The target is [ribosomal protein bS18]-alanine N-acetyltransferase, an enzyme that acetylates the N-terminus of a bacterial ribosomal protein. The site spans several strands, a helix and neighboring loops, mixing charged and polar side chains with hydrophobic patches.

Target sequence: MIEIKRIQQQPDLAPAIYAVMAAVYLVSPWTLEQIQADLSQDQTWYALAYDGAEVIGFLAVQENLFEAEVLQIAVKGAYQGQGIASALFAQLPTDKEIFLEVRQSNQRAQAFYKKEKMAVIAERKAYYHDPVEDAIIMKREIDEG

Starting minibinder, 63 residues: MTEEEIEAERVFQTFQMVVERYKALGEPLDDYGEVKRYFKNRGFDEESLEILDEIWADYMANR

Predicted complex (target, then binder):
Amino acid sequence: MIEIKRIQQQPDLAPAIYAVMAAVYLVSPWTLEQIQADLSQDQTWYALAYDGAEVIGFLAVQENLFEAEVLQIAVKGAYQGQGIASALFAQLPTDKEIFLEVRQSNQRAQAFYKKEKMAVIAERKAYYHDPVEDAIIMKREIDEG
Amino acid sequence: MTEEEIEAERVFQTFQMVVERYKALGEPLDDYGEVKRYFKNRGFDEESLEILDEIWADYMANR
Repeated sequence: MIEIKRIQQQPDLAPAIYAVMAAVYLVSPWTLEQIQADLSQDQTWYALAYDGAEVIGFLAVQENLFEAEVLQIAVKGAYQGQGIASALFAQLPTDKEIFLEVRQSNQRAQAFYKKEKMAVIAERKAYYHDPVEDAIIMKREIDEG
Repeated sequence: MTEEEIEAERVFQTFQMVVERYKALGEPLDDYGEVKRYFKNRGFDEESLEILDEIWADYMANR
């Protein structure tokens, strides 16, 4: 029922991604224009979760030869609790270190990331704005085995 | 490639990720202290930060 597709270099999908961000956050953290720019970058790809033709979740990733960074993950509220976020996270490379940054106050996201084997490695003071807030930096190690 | 050459390439590619992110967000990349802190938080050591110093100098000279 839910299908996941990896996409890259497709800025015309930005409105569908924006709609998910706006549904999840009340006010999208990225503008439509920023999402379009992000989708045009060589090192950026998205995994989109589809229910039929509707995008209901996504994972935004910046990846190079050595590592990947999760830029954003979101799943519409009606679809949460069904393992979709875990299925999106499973698209990440297993042979690279994974990094991400998350608001210190976002306990739900942090709990999810810890369940996905991310560990806290640092904090950055006043990294976020509107409101000003510290970031938690998390890393997932390469699986040795 | 040697381990040193691999690490230099890793530093360079991580810096390019930072450049692309600032470009996508429409934000100026002009605070080297923040860039160095980003690298330190990801476990880059002093030798890698010396490589970053050179990359930053070149970036600023050519922008």

All structures and binding outcomes here are computed, and only experiments could confirm them.

The binder's first helix runs from target Phe66, past Asn64 and Gln62, toward Gln34 and Ala37. Its second helix faces target Glu69, Phe99 and Arg124. Each variant is made from, and compared with, the best design so far, called the parent.

What happens when M17L puts a branched side chain in the middle of the first helix's binding face?

Result: The variant underperforms in silico. Like methionine, binder Leu17 lies against target Gln62 and Asn64 and makes a backbone hydrogen bond to Gln62, and it also reaches Gln43. These contacts do not explain the loss, though flexible methionine may fit more comfortably.

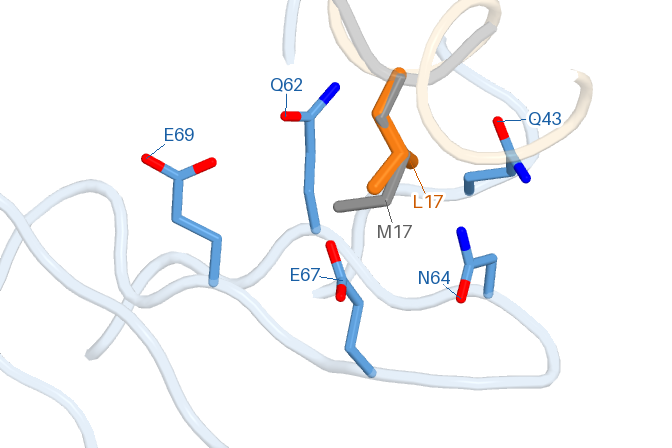
M17L near target Gln43, Gln62 and Asn64, with the old side chain gray, the new one orange and target residues blue. Throughout, dashed lines are the polar contacts of just the one model drawn; the text follows the consensus of the predictions, so the two can differ.

How does the binder fare with E9I/E20A/R21E/R42A, which changes four charged residues?

Result: It is expected to be a much weaker binder, and it cannot be placed reliably on the target. In the parent, binder Arg21 forms a salt bridge with target Glu69, and binder Arg42 with Glu67 and Glu69. Reversing one charge and removing the other plausibly spoils this match, but no change is isolated.

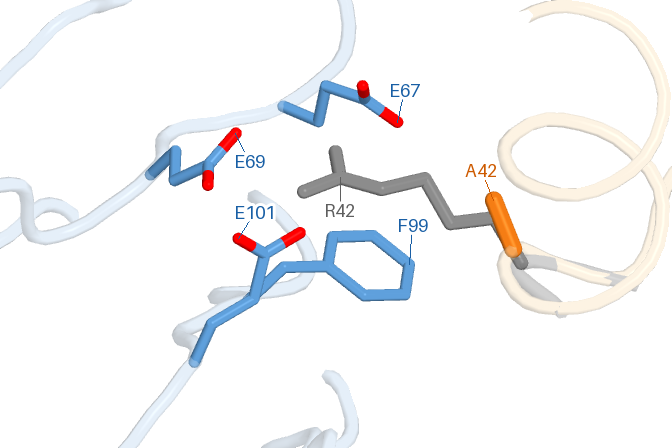
R42A laid onto the parent's pose, near target Glu67, Glu69 and Phe99.

Does I6L, near the start of the first helix, make a difference?

Result: Predicted binding is about the same, and the parent stays. Either isomer rests against target Phe66, suggesting that the ring accepts both shapes. Binder Leu25 also gains contact with target Trp30, without evident benefit.

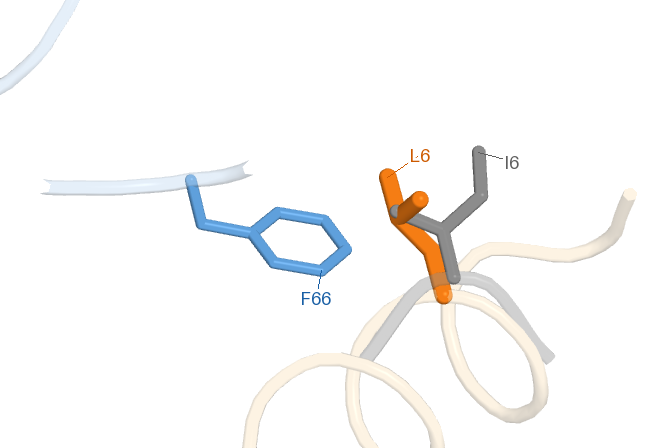
I6L beside target Phe66.

What about E9A, one helical turn along?

Result: The variant ties with the parent in silico and is not kept. Binder Ala9 still touches target Phe66, as glutamate does, so the negative charge appears unnecessary for this contact.

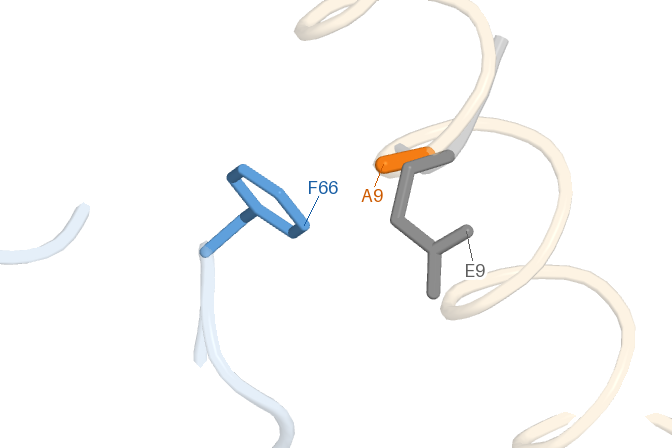
E9A beside target Phe66.

What comes of I6L/Q13L/M17L/A24I, which lines the first helix with branched hydrophobic residues?

Result: A weaker binder is expected. Binder Leu13 loses glutamine's hydrogen bond to the target Leu65 backbone, although its own backbone bonds to Asn64. Binder Ile24 extends from target Ala37 onto Gln34, Asp38 and Gln41, while binder Glu20 loses touch with Gln41. M17L is unfavorable alone, so the share of the other changes is unclear.

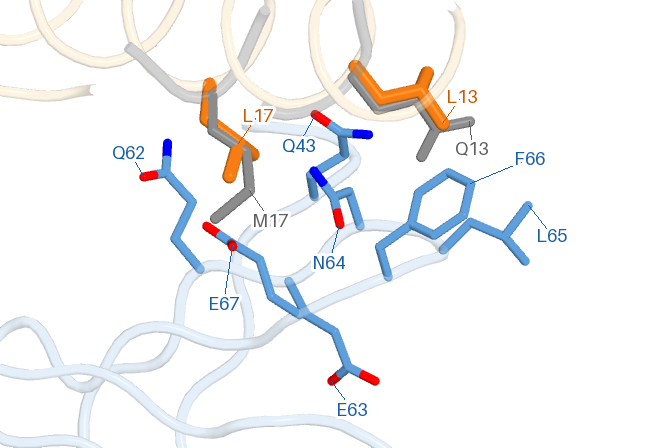
M17L and Q13L near target Gln62, Asn64, Leu65 and Phe66.

How does Q16H/M17F/R21N/E34W, bringing rings to both helices, compare?

Result: It underperforms severely in silico, with no dependable bound pose. The changes remove the side chains behind two salt bridges, binder Arg21 to target Glu69 and binder Glu34 to target Arg124, and add bulk at position 17. Any of these could contribute. Binder Gln16 only grazes target Gln43 in the parent.

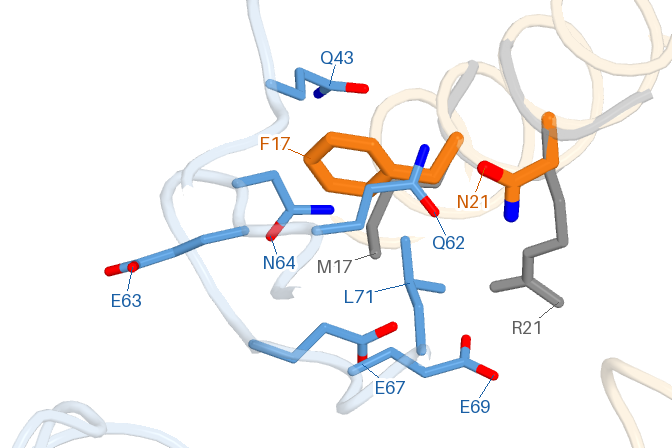
M17F and R21N laid onto the parent's pose, near target Gln62, Asn64, Glu69 and Leu71.

What if Q13N keeps the amide but shortens the side chain by one carbon?

Result: Predicted binding is far weaker, and the pose becomes uncertain. Binder Gln13 lies along target Asn64, Leu65 and Phe66 and hydrogen bonds to the Leu65 backbone. Asparagine probably cannot span that distance: the same chemical group needs the reach to meet its partner.

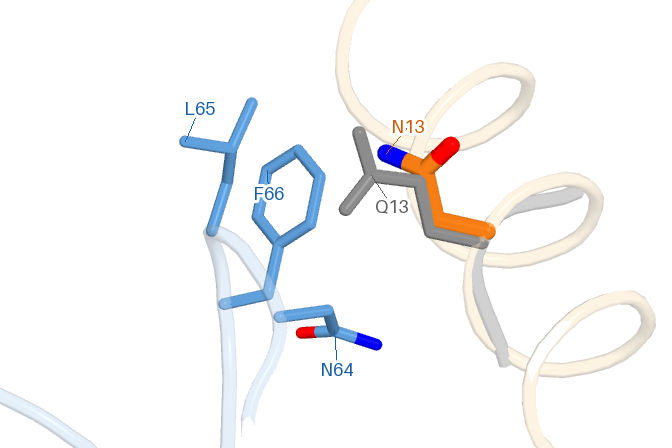
Q13N laid onto the parent's pose, beside target Asn64, Leu65 and Phe66.

What does M17W do, placing an indole ring opposite target Gln62 and Asn64?

Result: The variant falls far behind the parent in silico. No trustworthy pose emerges, so its contacts are unknown. Together with M17L, this suggests that the spot suits a slender, flexible chain better than a branched or bulky one.

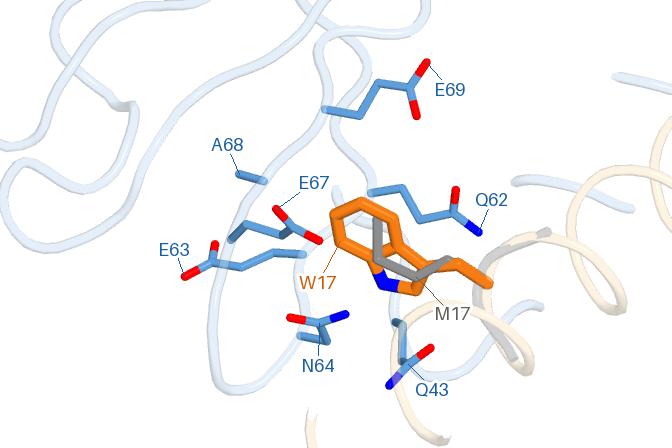
M17W near target Gln62, Asn64 and Glu69.

On the second helix, how does the charge reversal E34R play out?

Result: Expected binding hardly moves, and the parent stays. The salt bridge from binder Glu34 to target Arg124 disappears, and the new arginine only brushes target Tyr127 and His129. Binder Arg37 also ends up near the like-charged Arg124. That salt bridge therefore seems dispensable.

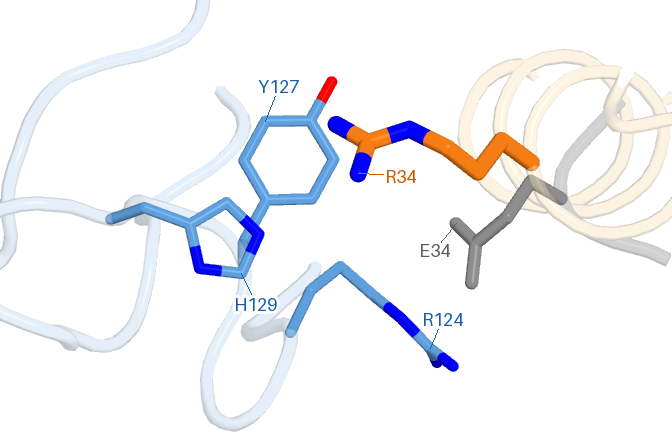
E34R near target Arg124, Tyr127 and His129.

What follows when E20N trades an acid on the first helix for a shorter, neutral amide?

Result: The variant outperforms in silico and becomes the parent. Binder Glu20 rests against target Gln41 and Gln43, whereas Asn20 keeps the Gln41 contact and hydrogen bonds to Gln43. An amide can both donate and accept hydrogen bonds, which may suit this glutamine-rich loop.

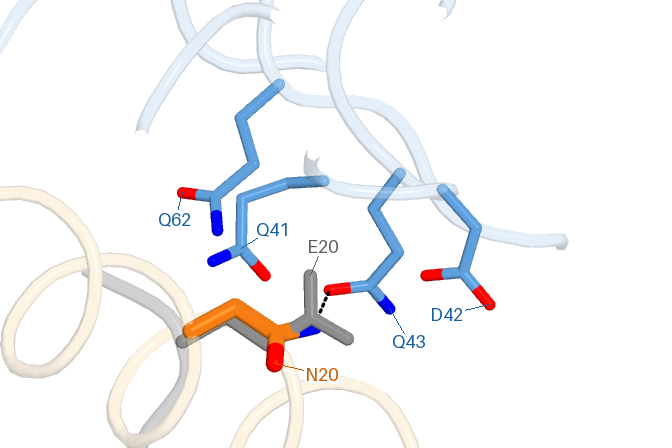
E20N beside target Gln41, Asp42 and Gln43.

Does lengthening that amide with N20Q matter?

Result: The two are about level in silico, so Asn20 stays. Binder Gln20 touches target Gln41 and Gln43 and hydrogen bonds to Asp42 and the Gln43 backbone. Either amide seems to serve, and extra modelled bonds need not bring a gain.

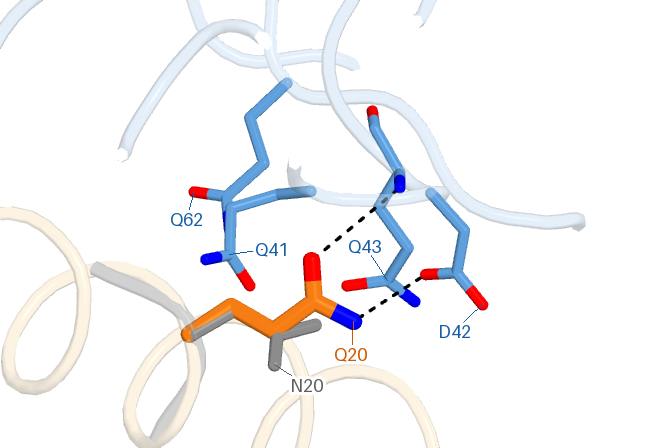
N20Q beside target Gln41, Asp42 and Gln43.

What happens when R21W exchanges a positive charge on the first helix for an aromatic ring?

Result: A much weaker binder is expected. Binder Trp21 keeps contact with target Leu71 and adds Trp30, but the salt bridge to Glu69 is gone. Extra hydrophobic contact apparently cannot replace a flexible, positive side chain near this acidic patch.

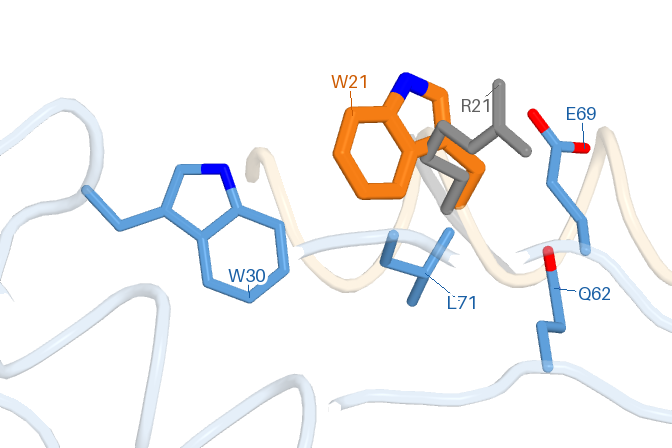
R21W among target Trp30, Glu69 and Leu71.

Where does E9D/M17L/E34A/R37K, spread over both helices, leave the design?

Result: It underperforms by a wide margin in silico and has no reliable placement. Binder positions 9 and 34 tolerate other single changes, and binder Arg37 has no stable partner in the parent. M17L is a suspect, but the size of the drop is unexplained.

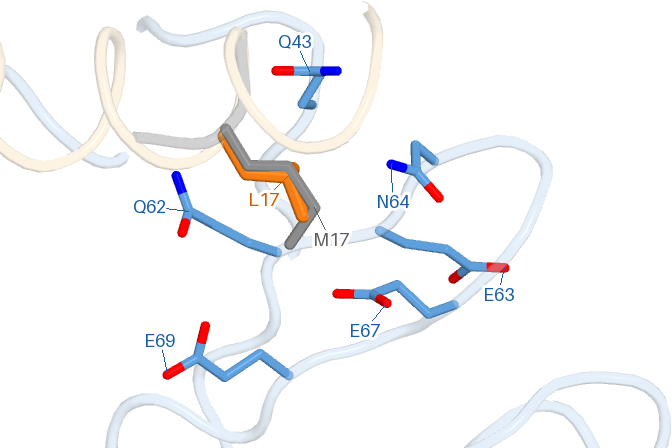
M17L near target Gln43, Gln62 and Asn64.

What does A24I do by itself, late in the first helix?

Result: The variant is expected to bind more weakly. Binder Ala24 sits against target Ala37 and Asp38, while Ile24 meets Trp30 and Asp38 and makes a backbone hydrogen bond to Gln34. Binder Arg21 gains links to target Glu101 and Tyr127, but binder Gln13 loses a backbone hydrogen bond to target Asn64. The larger residue may shift the whole helix.

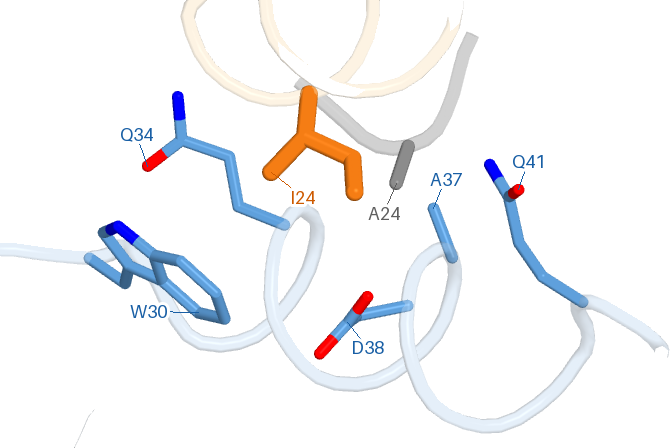
A24I near target Trp30, Gln34, Ala37 and Asp38.

How about R37Y, on the second helix?

Result: It matches the parent in silico and is not carried forward. Where binder Arg37 has no lasting contact, Tyr37 leans on target Arg124 and hydrogen bonds to the Glu123 backbone. The contacts do not explain why no gain follows.

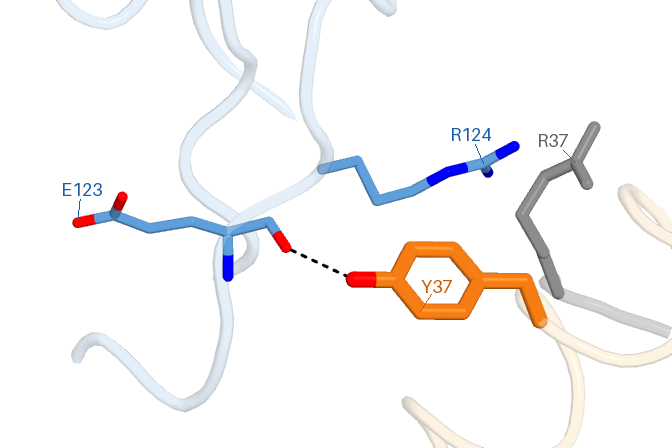
R37Y beside target Glu123 and Arg124.

What is the effect of T14A/A24V/R37L/N41L, which makes both helices more hydrophobic?

Result: This is expected to be a stronger binder, and all four changes enter the parent. Binder Leu41 covers target Ala122, Arg124 and Ile137, where Asn41 meets only Ile137. Binder Val24 keeps target Ala37 and Asp38 and adds Gln41, while binder Ala14 and Leu37 make only glancing contacts. Better packing at 24 and 41 is a plausible cause, though neither change is tested alone.

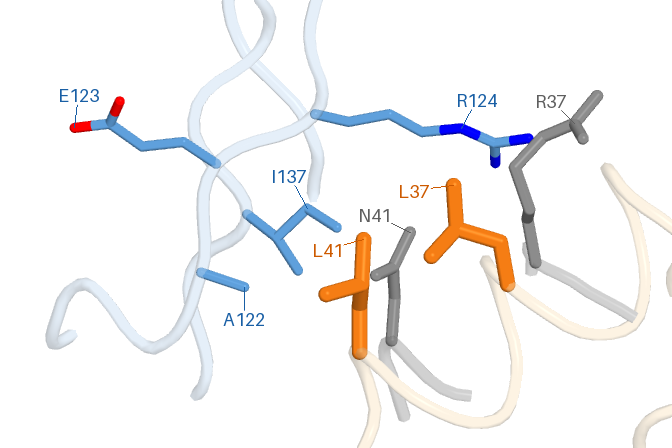
N41L and R37L near target Ala122, Arg124 and Ile137.

Does N20Q behave differently in this new parent?

Result: Again there is no clear predicted difference, and Asn20 remains. Both amides hydrogen bond to target Gln43. Binder Gln20 adds contact with target Gln41, and binder Tyr38 with target Glu101 and Ile137, to no apparent advantage.

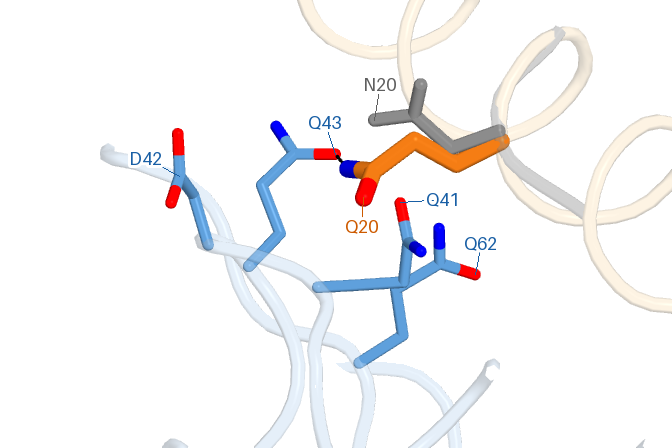
N20Q near target Gln41, Gln43 and Gln62.

What if Y38H puts a smaller ring on the second helix?

Result: The variant outperforms the parent in silico and replaces it. Binder Tyr38's hydrogen bond to target Glu69 is lost, and His38 only skims Glu101 and Arg124. Binder Asn20 gains contact with target Gln41, while binder Arg42 comes near the like-charged target Arg124. These contacts do not readily explain the gain, though a smaller ring may let its neighbors settle.

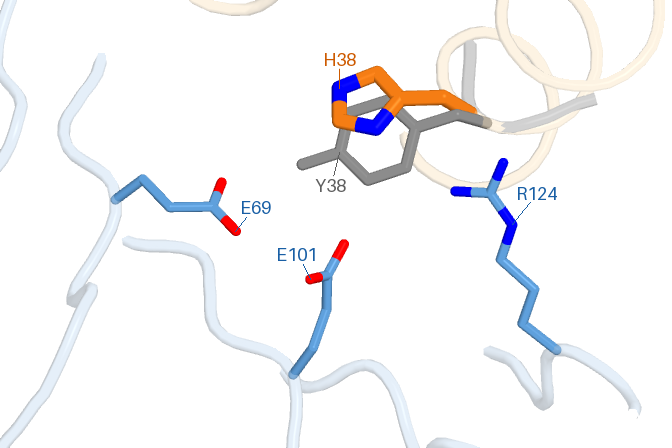
Y38H near target Glu69, Glu101 and Arg124.

How does K23E, a charge reversal on the first helix, turn out?

Result: Computed binding is essentially unchanged, so the parent stays. Binder Lys23 has no consistent target contact and Glu23 just grazes target Gln41, suggesting that charge matters little at this edge.

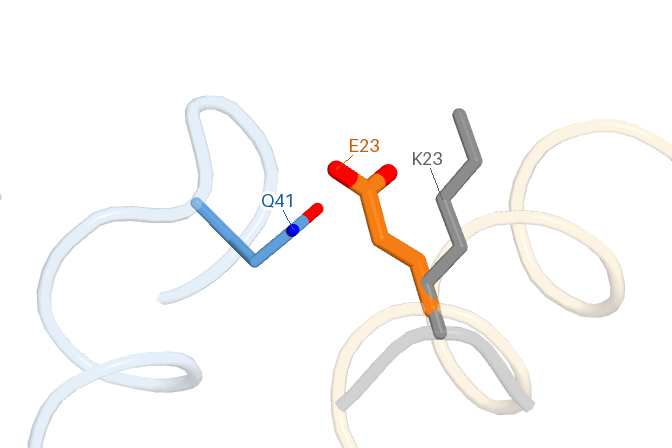
K23E beside target Gln41.

The best design overall carries T14A/E20N/A24V/R37L/Y38H/N41L. It is expected to be a much stronger binder than the starting design, and its interface is modelled with confidence.

Final sequence: MTEEEIEAERVFQAFQMVVNRYKVLGEPLDDYGEVKLHFKLRGFDEESLEILDEIWADYMANR

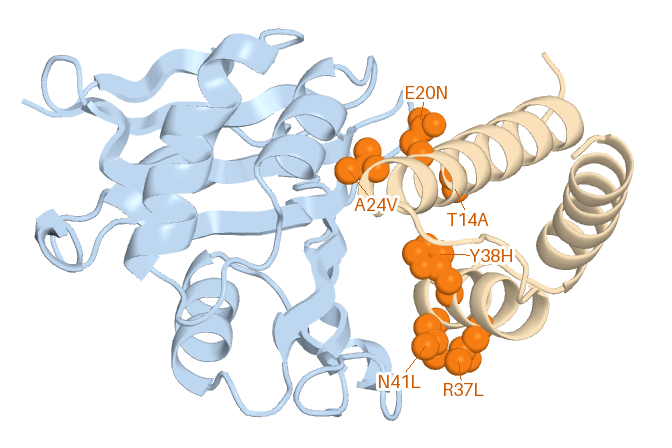
The final complex, with the target pale blue, the binder pale orange and side chains that differ from the start as orange spheres.

On the binder's first helix, the predictions favor Gln13 to reach the target Leu65 backbone, flexible Met17 against target Gln62 and Asn64, and a neutral amide at 20 for target Gln43. They also favor Arg21, although in the final model it rests on target Gln62 and Leu71 without its earlier salt bridge. Binder Glu9 and Arg10 cover target Phe66, and a modest hydrophobic residue such as Val24 fits against the target helix.

On the second helix, the favored design has histidine in place of tyrosine at 38, and leucines at 37 and 41 against target Arg124, with Leu41 also reaching Ala122 and Ile137. Binder Arg42 pairs with target Glu69 and Glu101. Support for Val24, both leucines and Arg42 comes only from combined changes and modelled contacts.

The predictions argue against shortening binder Gln13, leucine or tryptophan at 17, tryptophan at 21, isoleucine at 24, and probably removing the arginines that face the target's acidic patch. Binder positions 6, 9, 23 and 34 tolerate the single changes tried and appear to offer more freedom.